Researcher: A leucine sits among a run of glutamates at this site on TsaE, the tRNA threonylcarbamoyladenosine biosynthesis protein from Bacillales. What are we starting with?

Target: MVELTFDSKSVEDTNRLAEQVARIVQPGDVLALKGDLGAGKTTFTQAFARALGVQERVNSPTFTLIKEYRGRIPLYHMDLYRLNGEEEAAALGLEEYFDGEGVCIVEWADRLGEALPKDVVHITMEETSPHTRRIRVWGTDGPGCDRVKELLEA

Starting minibinder: SEEKIRALEKAVRDFERIKERIERYLERKRRAGKPVSESLLEFLINVYELQRRNVEEAARALQ

Backbone model:
Amino acid sequence: MVELTFDSKSVEDTNRLAEQVARIVQPGDVLALKGDLGAGKTTFTQAFARALGVQERVNSPTFTLIKEYRGRIPLYHMDLYRLNGEEEAAALGLEEYFDGEGVCIVEWADRLGEALPKDVVHITMEETSPHTRRIRVWGTDGPGCDRVKELLEA
Amino acid sequence: SEEKIRALEKAVRDFERIKERIERYLERKRRAGKPVSESLLEFLINVYELQRRNVEEAARALQ
Repeated sequence: MVELTFDSKSVEDTNRLAEQVARIVQPGDVLALKGDLGAGKTTFTQAFARALGVQERVNSPTFTLIKEYRGRIPLYHMDLYRLNGEEEAAALGLEEYFDGEGVCIVEWADRLGEALPKDVVHITMEETSPHTRRIRVWGTDGPGCDRVKELLEA
Repeated sequence: SEEKIRALEKAVRDFERIKERIERYLERKRRAGKPVSESLLEFLINVYELQRRNVEEAARALQ
């Protein structure tokens, strides 16, 4: 396991981390984004998408489950809150996104269980005060580990 | 208005992609002779309806 811990004191700090992650992601990467309401997930996602060159407004796909965007590589934004299990993931063909040539940013990835690839980059966001967040970026296998190592060396 | 047209085109593309995935899944189940549970059908219908509404909202924004 490789981990980076980042203490964000502002929206600008969170934007800065999102921009760093956007510079190093490669086609096929999956980012599993976790955090409670208000932990900064939307801030991170919007800055990440902008740094990839996405021109459209990026909004939560909560009701649509998946939204597709175009940046320097395709961006697939998923909110799997309404997903109830692996068969629903299969019915929507989510593996095509994970195995594809874009980058996935996935909220509520726990809903996938064993369908979530093991080589993902995990991003965990925790509110530590009204204006501060602790953001952990970590990986255990393959590209997930490699990306975190790249962030640590930056 | 060009932004609104692009938003509608995106909504249509997203809908088409989800529809194709659902159709492929249902065809695989049919070929395998496997049933699709009522709860899964309800889930798929809800996904289809949400995408349809997204297209309608984008279209209304052009008017």

Modeller: That leucine is the target's Leu92, in an acidic helical stretch. The binder's first helix offers mostly basic residues, and its second mostly hydrophobic ones. All structures and binding effects here come from computation, not measurement. Each design mutates the best binder so far, the incumbent, and is compared with it.

Researcher: What happens with tyrosine 25 to glutamine, leucine 44 to alanine, valine 47 to threonine and glutamine 51 to methionine?

Modeller: Predicted affinity falls sharply, and the binder has no reliable placement. The original residues meet the target's Glu87, Ala90, Ala91, Leu65 and Thr64. Giving up nonpolar surface and hydrogen bonds together probably costs too much.

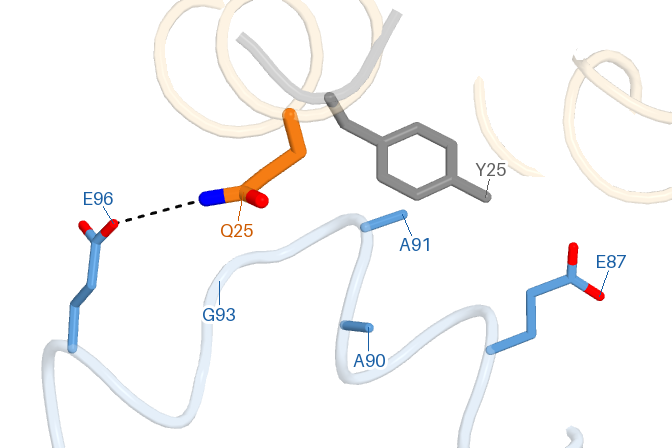
Tyrosine 25 to glutamine near target Glu87, Ala90 and Ala91, with the old side chain gray, the new orange and target residues blue. The close-ups each come from a single predicted structure, whose polar contacts are dashed; the text goes by what most predictions agree on, which may be fewer bonds.

Researcher: And arginine 21 to glutamine alone?

Modeller: Predicted affinity is much lower, with the docking uncertain. Arg21 lies against the target's Leu92 and Tyr97, hydrogen-bonds to Tyr97 and forms a salt bridge with Glu96. Glutamine, shorter and neutral, probably replaces neither the packing nor the charge.

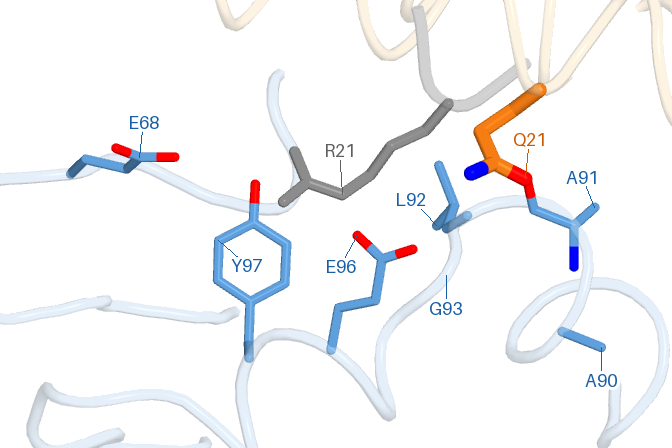
Arginine 21 to glutamine near target Leu92, Glu96 and Tyr97.

Researcher: Arginine 24 to glutamate, tyrosine 25 to histidine, leucine 40 to lysine and leucine 50 to phenylalanine?

Modeller: Predicted affinity drops steeply, and no clear arrangement emerges. Arg24 pairs with the target's Glu96, which glutamate would be expected to repel. The other changes could disturb packing near the target's Glu87, Glu88 and Phe63.

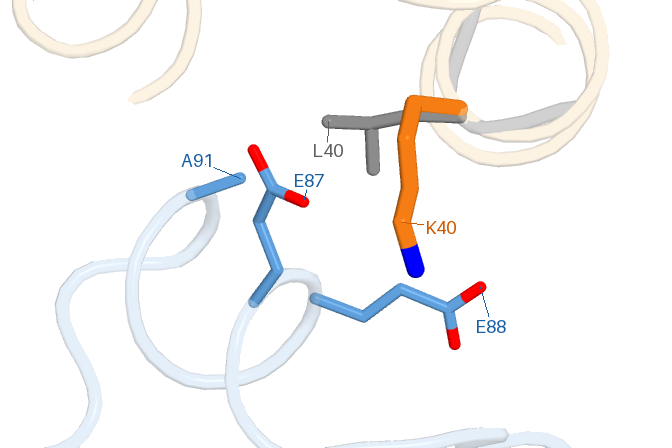
Leucine 40 to lysine, overlaid on the earlier pose, near target Glu87 and Glu88.

Researcher: What about arginine 17 to lysine with phenylalanine 43 to leucine?

Modeller: Predicted affinity is far lower, without a dependable pose. Arg17 pairs with the target's Glu68, while Phe43 covers its Leu83, Glu88 and Leu92. Lysine keeps the charge, so the lost ring is a plausible cause, though neither mutation is isolated.

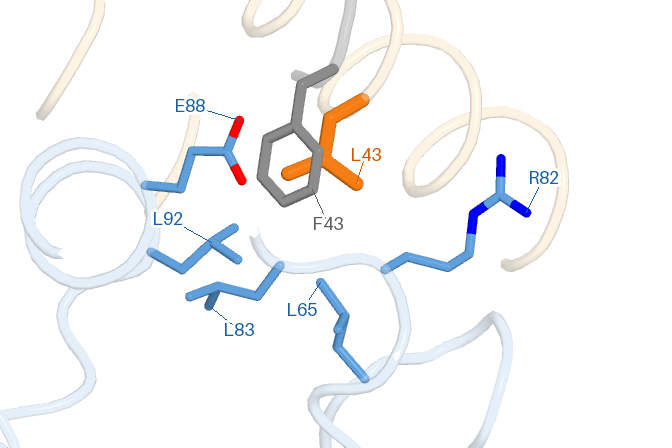
Phenylalanine 43 to leucine near target Leu83, Glu88 and Leu92.

Researcher: Arginine 28 to isoleucine?

Modeller: Predicted affinity is about unchanged, so the incumbent stays. Arg28 only grazes the target's Ala90 in this design, and isoleucine makes no lasting contact, so little seems at stake.

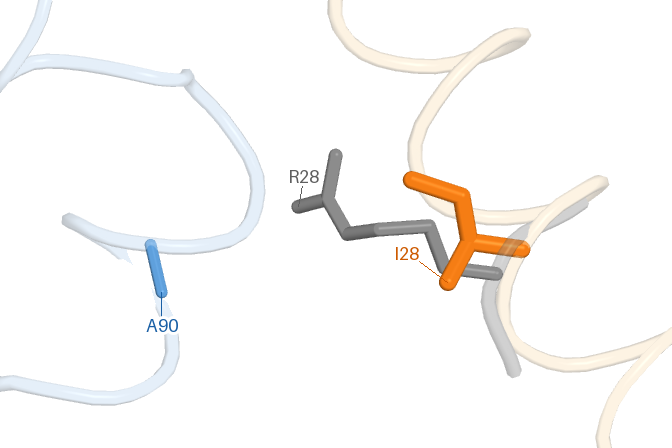
Arginine 28 to isoleucine near target Ala90.

Researcher: Arginine 21 to lysine, arginine 28 to histidine, lysine 29 to asparagine and valine 47 to tryptophan?

Modeller: Predicted affinity falls, and the placement is doubtful. Asparagine cannot keep Lys29's salt bridge to the target's Glu87, lysine lacks Arg21's broad hydrogen-bonding tip, and tryptophan may crowd the target's Leu65.

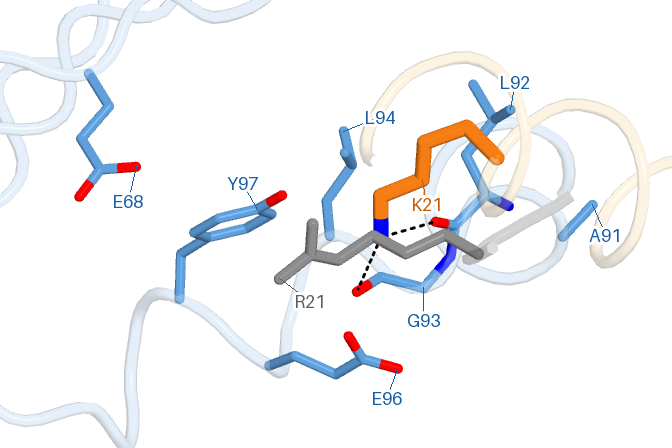
Arginine 21 to lysine near target Leu92, Glu96 and Tyr97.

Researcher: How does glutamine 51 to tyrosine fare?

Modeller: Predicted affinity rises, making this the incumbent. Gln51 hydrogen-bonds to the target's Thr64 backbone, whereas tyrosine reaches the backbone of Ile66, in a strand. Its rigid ring may hold the hydroxyl well for that bond. The binder's Ile18 also gains contact with the target's Leu92.

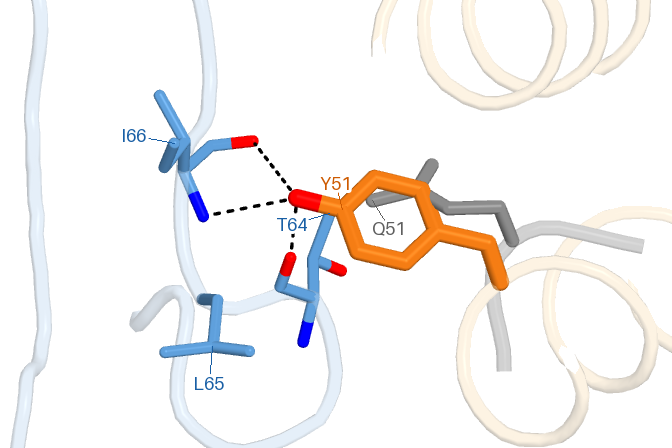
Glutamine 51 to tyrosine near target Thr64, Leu65 and Ile66.

Researcher: Arginine 21 to methionine with leucine 44 to isoleucine?

Modeller: Predicted affinity is higher, and both carry forward. Met21 loses arginine's salt bridge and hydrogen bonds but rests against the target's Gly93 and Glu96. Ile44 loses touch with the target's Ala91, while Asn54 gains its Thr64. These contacts hardly explain the gain, though a long nonpolar chain may suit position 21 better than glutamine's amide.

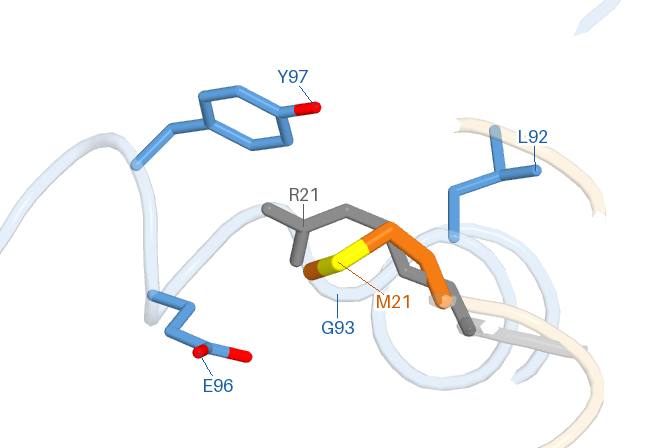
Arginine 21 to methionine near target Gly93 and Glu96.

Researcher: Isoleucine 18 to valine, arginine 28 to methionine, lysine 29 to arginine and leucine 50 to isoleucine?

Modeller: There is a large fall in predicted affinity. Arg29 keeps the bridge to the target's Glu87, but Val18 scarcely reaches its Leu92, and both Ile50 and Asn54 lose its Thr64. Several small packing losses may add up.

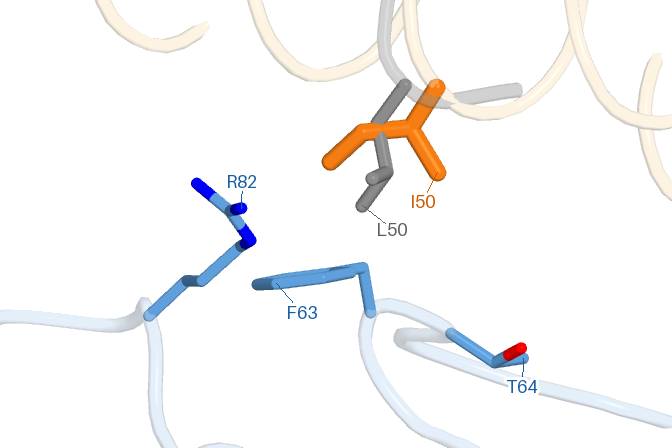
Leucine 50 to isoleucine near target Phe63, Thr64 and Arg82.

Researcher: Arginine 24 to methionine, tyrosine 25 to histidine, serine 37 to glutamate and leucine 40 to phenylalanine?

Modeller: Predicted affinity is much lower, and the binding mode is unresolved. Methionine cannot form Arg24's bridge to the target's Glu96, and histidine may fall short of its Glu87, which Tyr25 hydrogen-bonds. Extra acid and bulk near this acidic helix may also contribute.

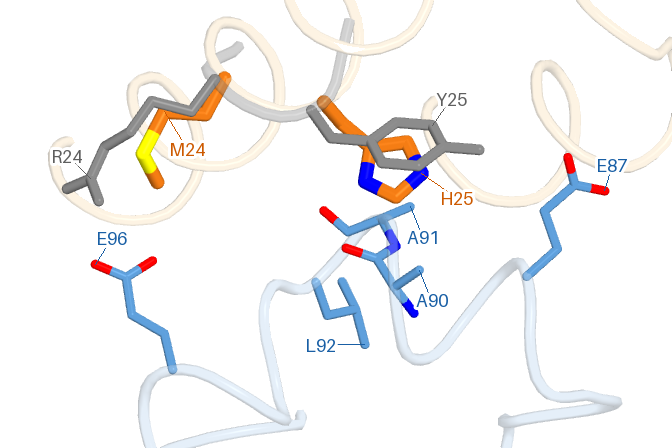
Tyrosine 25 to histidine and arginine 24 to methionine, overlaid on the earlier pose, near target Glu87 and Glu96.

Researcher: Aspartate 14 to arginine, arginine 24 to lysine, valine 47 to tryptophan and tyrosine 51 to phenylalanine?

Modeller: Predicted affinity falls a long way, with no trustworthy pose. Phenylalanine lacks the hydroxyl that bonds to the target's Leu65 and Ile66 backbone, and tryptophan may not fit where Val47 meets its Leu65 and Leu92.

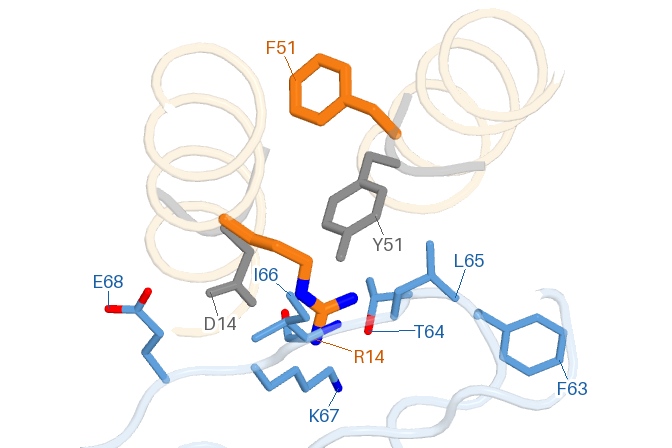
Aspartate 14 to arginine and tyrosine 51 to phenylalanine, overlaid on the earlier pose, near target Leu65, Ile66 and Glu68.

Researcher: Isoleucine 18 to tyrosine?

Modeller: Predicted affinity is lower. Tyrosine still touches the target's Leu92, but the binder's Ile22 moves from that leucine to Ala91, and Leu50 loses the target's Thr64. The larger ring may displace its neighbours.

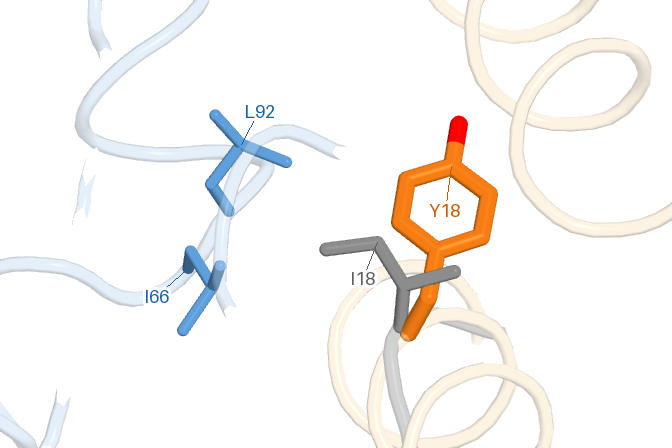
Isoleucine 18 to tyrosine near target Ile66 and Leu92.

Researcher: Leucine 8 to tyrosine, isoleucine 18 to leucine, methionine 21 to arginine and leucine 40 to isoleucine?

Modeller: Predicted affinity rises, and this design takes over. Arg21 adds hydrogen bonds to the target's Tyr97 and Leu92 backbone, plus a bridge to its Glu68. Arg28 now pairs with the target's Glu95. Ile40 keeps the old contacts, Leu18 only brushes Leu92, and Tyr8 contacts nothing on the target. The polar network may explain the gain, but no mutation is isolated.

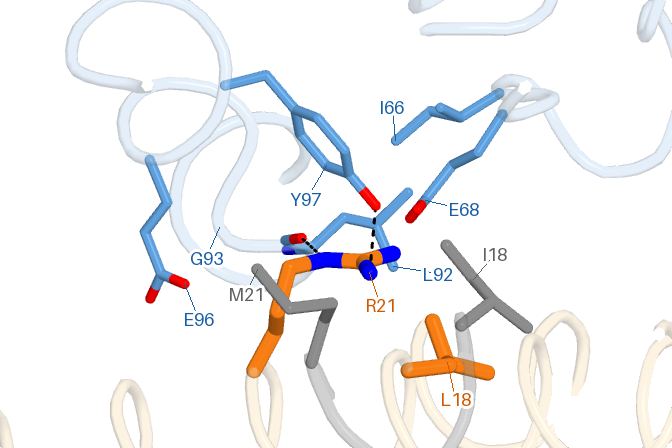
Methionine 21 to arginine and isoleucine 18 to leucine near target Glu68, Leu92 and Tyr97.

Researcher: Tyrosine 25 to tryptophan with phenylalanine 43 to tyrosine?

Modeller: Predicted affinity drops heavily. Trp25 still covers the target's Ala90 and Ala91 but loses the Glu87 hydrogen bond, while Tyr43 loses the target's Leu65. Being aromatic is apparently not enough for this pair.

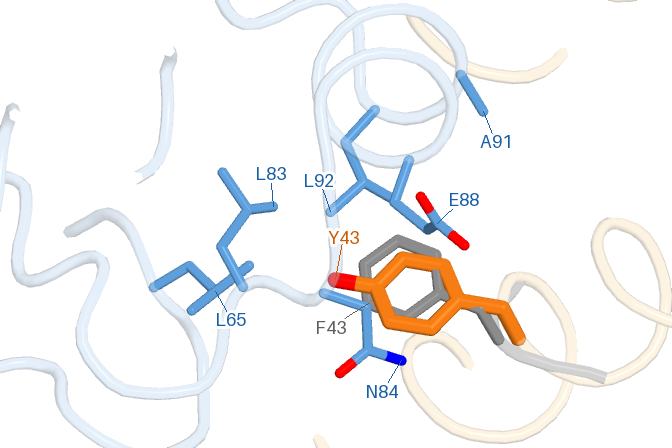
Phenylalanine 43 to tyrosine near target Leu65, Glu88 and Leu92.

Researcher: Arginine 28 to glutamine with phenylalanine 43 to tryptophan?

Modeller: Predicted affinity is far lower. Trp43 gains a hydrogen bond to the target's Arg82 backbone but leaves its Leu65, and Gln28 loses the Glu95 bridge. Arg21 also loses packing against the target's Gly93 and Glu96, suggesting a poorer overall fit.

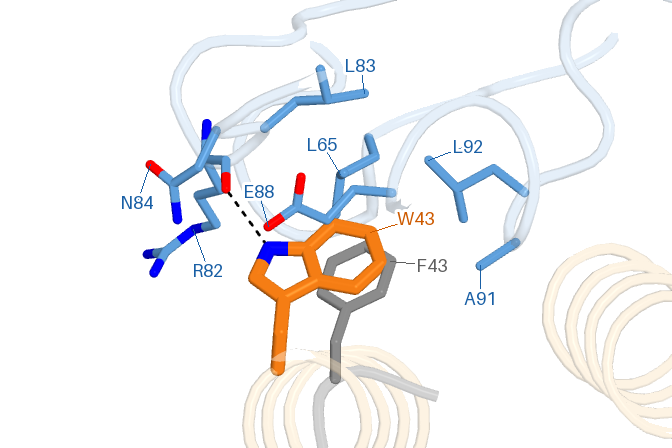
Phenylalanine 43 to tryptophan near target Arg82, Leu83 and Leu92.

Researcher: Arginine 6 to alanine with arginine 28 to glutamate?

Modeller: Predicted affinity falls sharply, and the binder shifts. Arg6 has no stable target contact, but Glu28 replaces the partner of the target's Glu95 with a like charge. Position 28 probably matters more now that it has a bridge to lose.

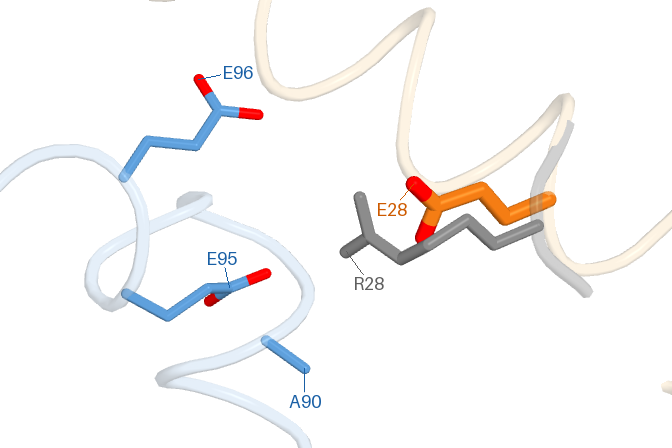
Arginine 28 to glutamate near target Glu95 and Glu96.

Researcher: Aspartate 14 to glutamate, lysine 34 to glutamate, tyrosine 48 to leucine and alanine 58 to glutamate?

Modeller: Predicted affinity is higher, giving a new incumbent. Only Glu14 touches the target, its longer chain reaching the Glu68 backbone for a hydrogen bond despite the like charge. Lys10 gains a bridge to the target's Glu56, while Arg21 loses its bridge to Glu68. Any of the four could contribute.

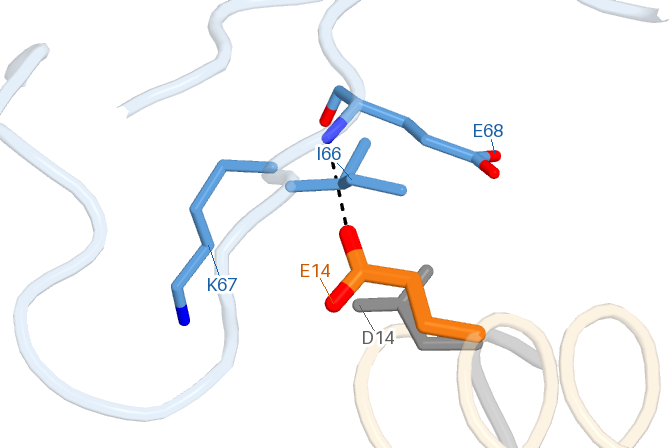
Aspartate 14 to glutamate near target Lys67 and Glu68.

Researcher: Arginine 24 to tyrosine, phenylalanine 43 to histidine, tyrosine 51 to threonine and asparagine 54 to leucine?

Modeller: Predicted affinity is much lower, and the pose is uncertain. The bridge to the target's Glu96 becomes impossible, polar histidine would face its Leu83 and Leu92, and threonine is probably too short for Tyr51's bond to the Thr64 backbone.

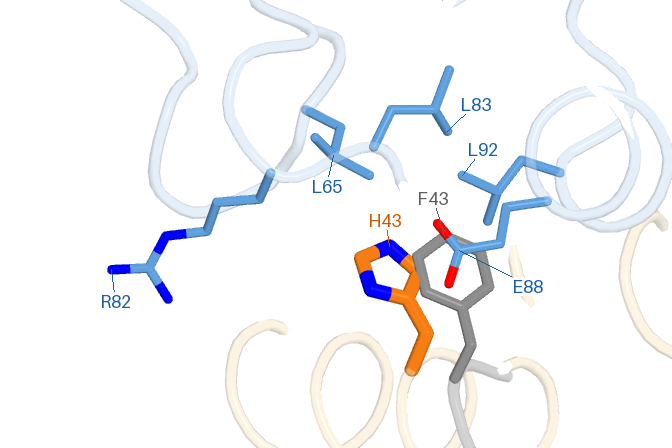
Phenylalanine 43 to histidine near target Leu83, Glu88 and Leu92.

Researcher: Which design comes out best?

Modeller: The incumbent that introduces Glu14. Its predicted affinity is far higher than the starting design's, and its interface is modelled with confidence.

Final minibinder: SEEKIRAYEKAVREFERLKERIERYLERKRRAGEPVSESILEFIINVLELYRRNVEEEARALQ

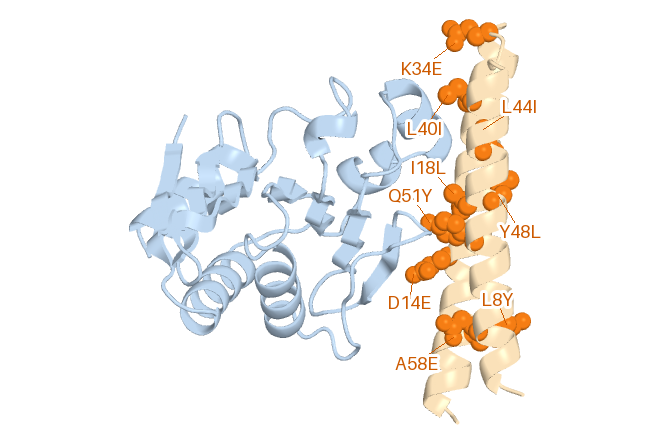
The final complex, with the target pale blue, the binder pale orange and side chains that differ from the start as orange spheres.

Researcher: So what does this target want?

Modeller: The predictions favor a compact hydrophobic centre, with binder Phe43 and Val47 against the target's Leu92 and aliphatic residues at 40 and 44 along its helix. Around that, they favor basic side chains: Lys10, Arg17, Arg24, Arg28 and Lys29 pair with the target's Glu56, Glu68, Glu96, Glu95 and Glu87, respectively. Position 21 suits a long side chain, either methionine or arginine, which also hydrogen-bonds.

They favor tyrosines that both pack and hydrogen-bond, Tyr25 to the target's Glu87 and Tyr51 to backbone around its Thr64, with Leu50 covering its Phe63. They disfavor glutamine at 21 and tyrosine at 18. On weaker evidence from combined mutations, they also argue against acids at 24 or 28, tryptophan at 47, and replacing Tyr25 or Phe43.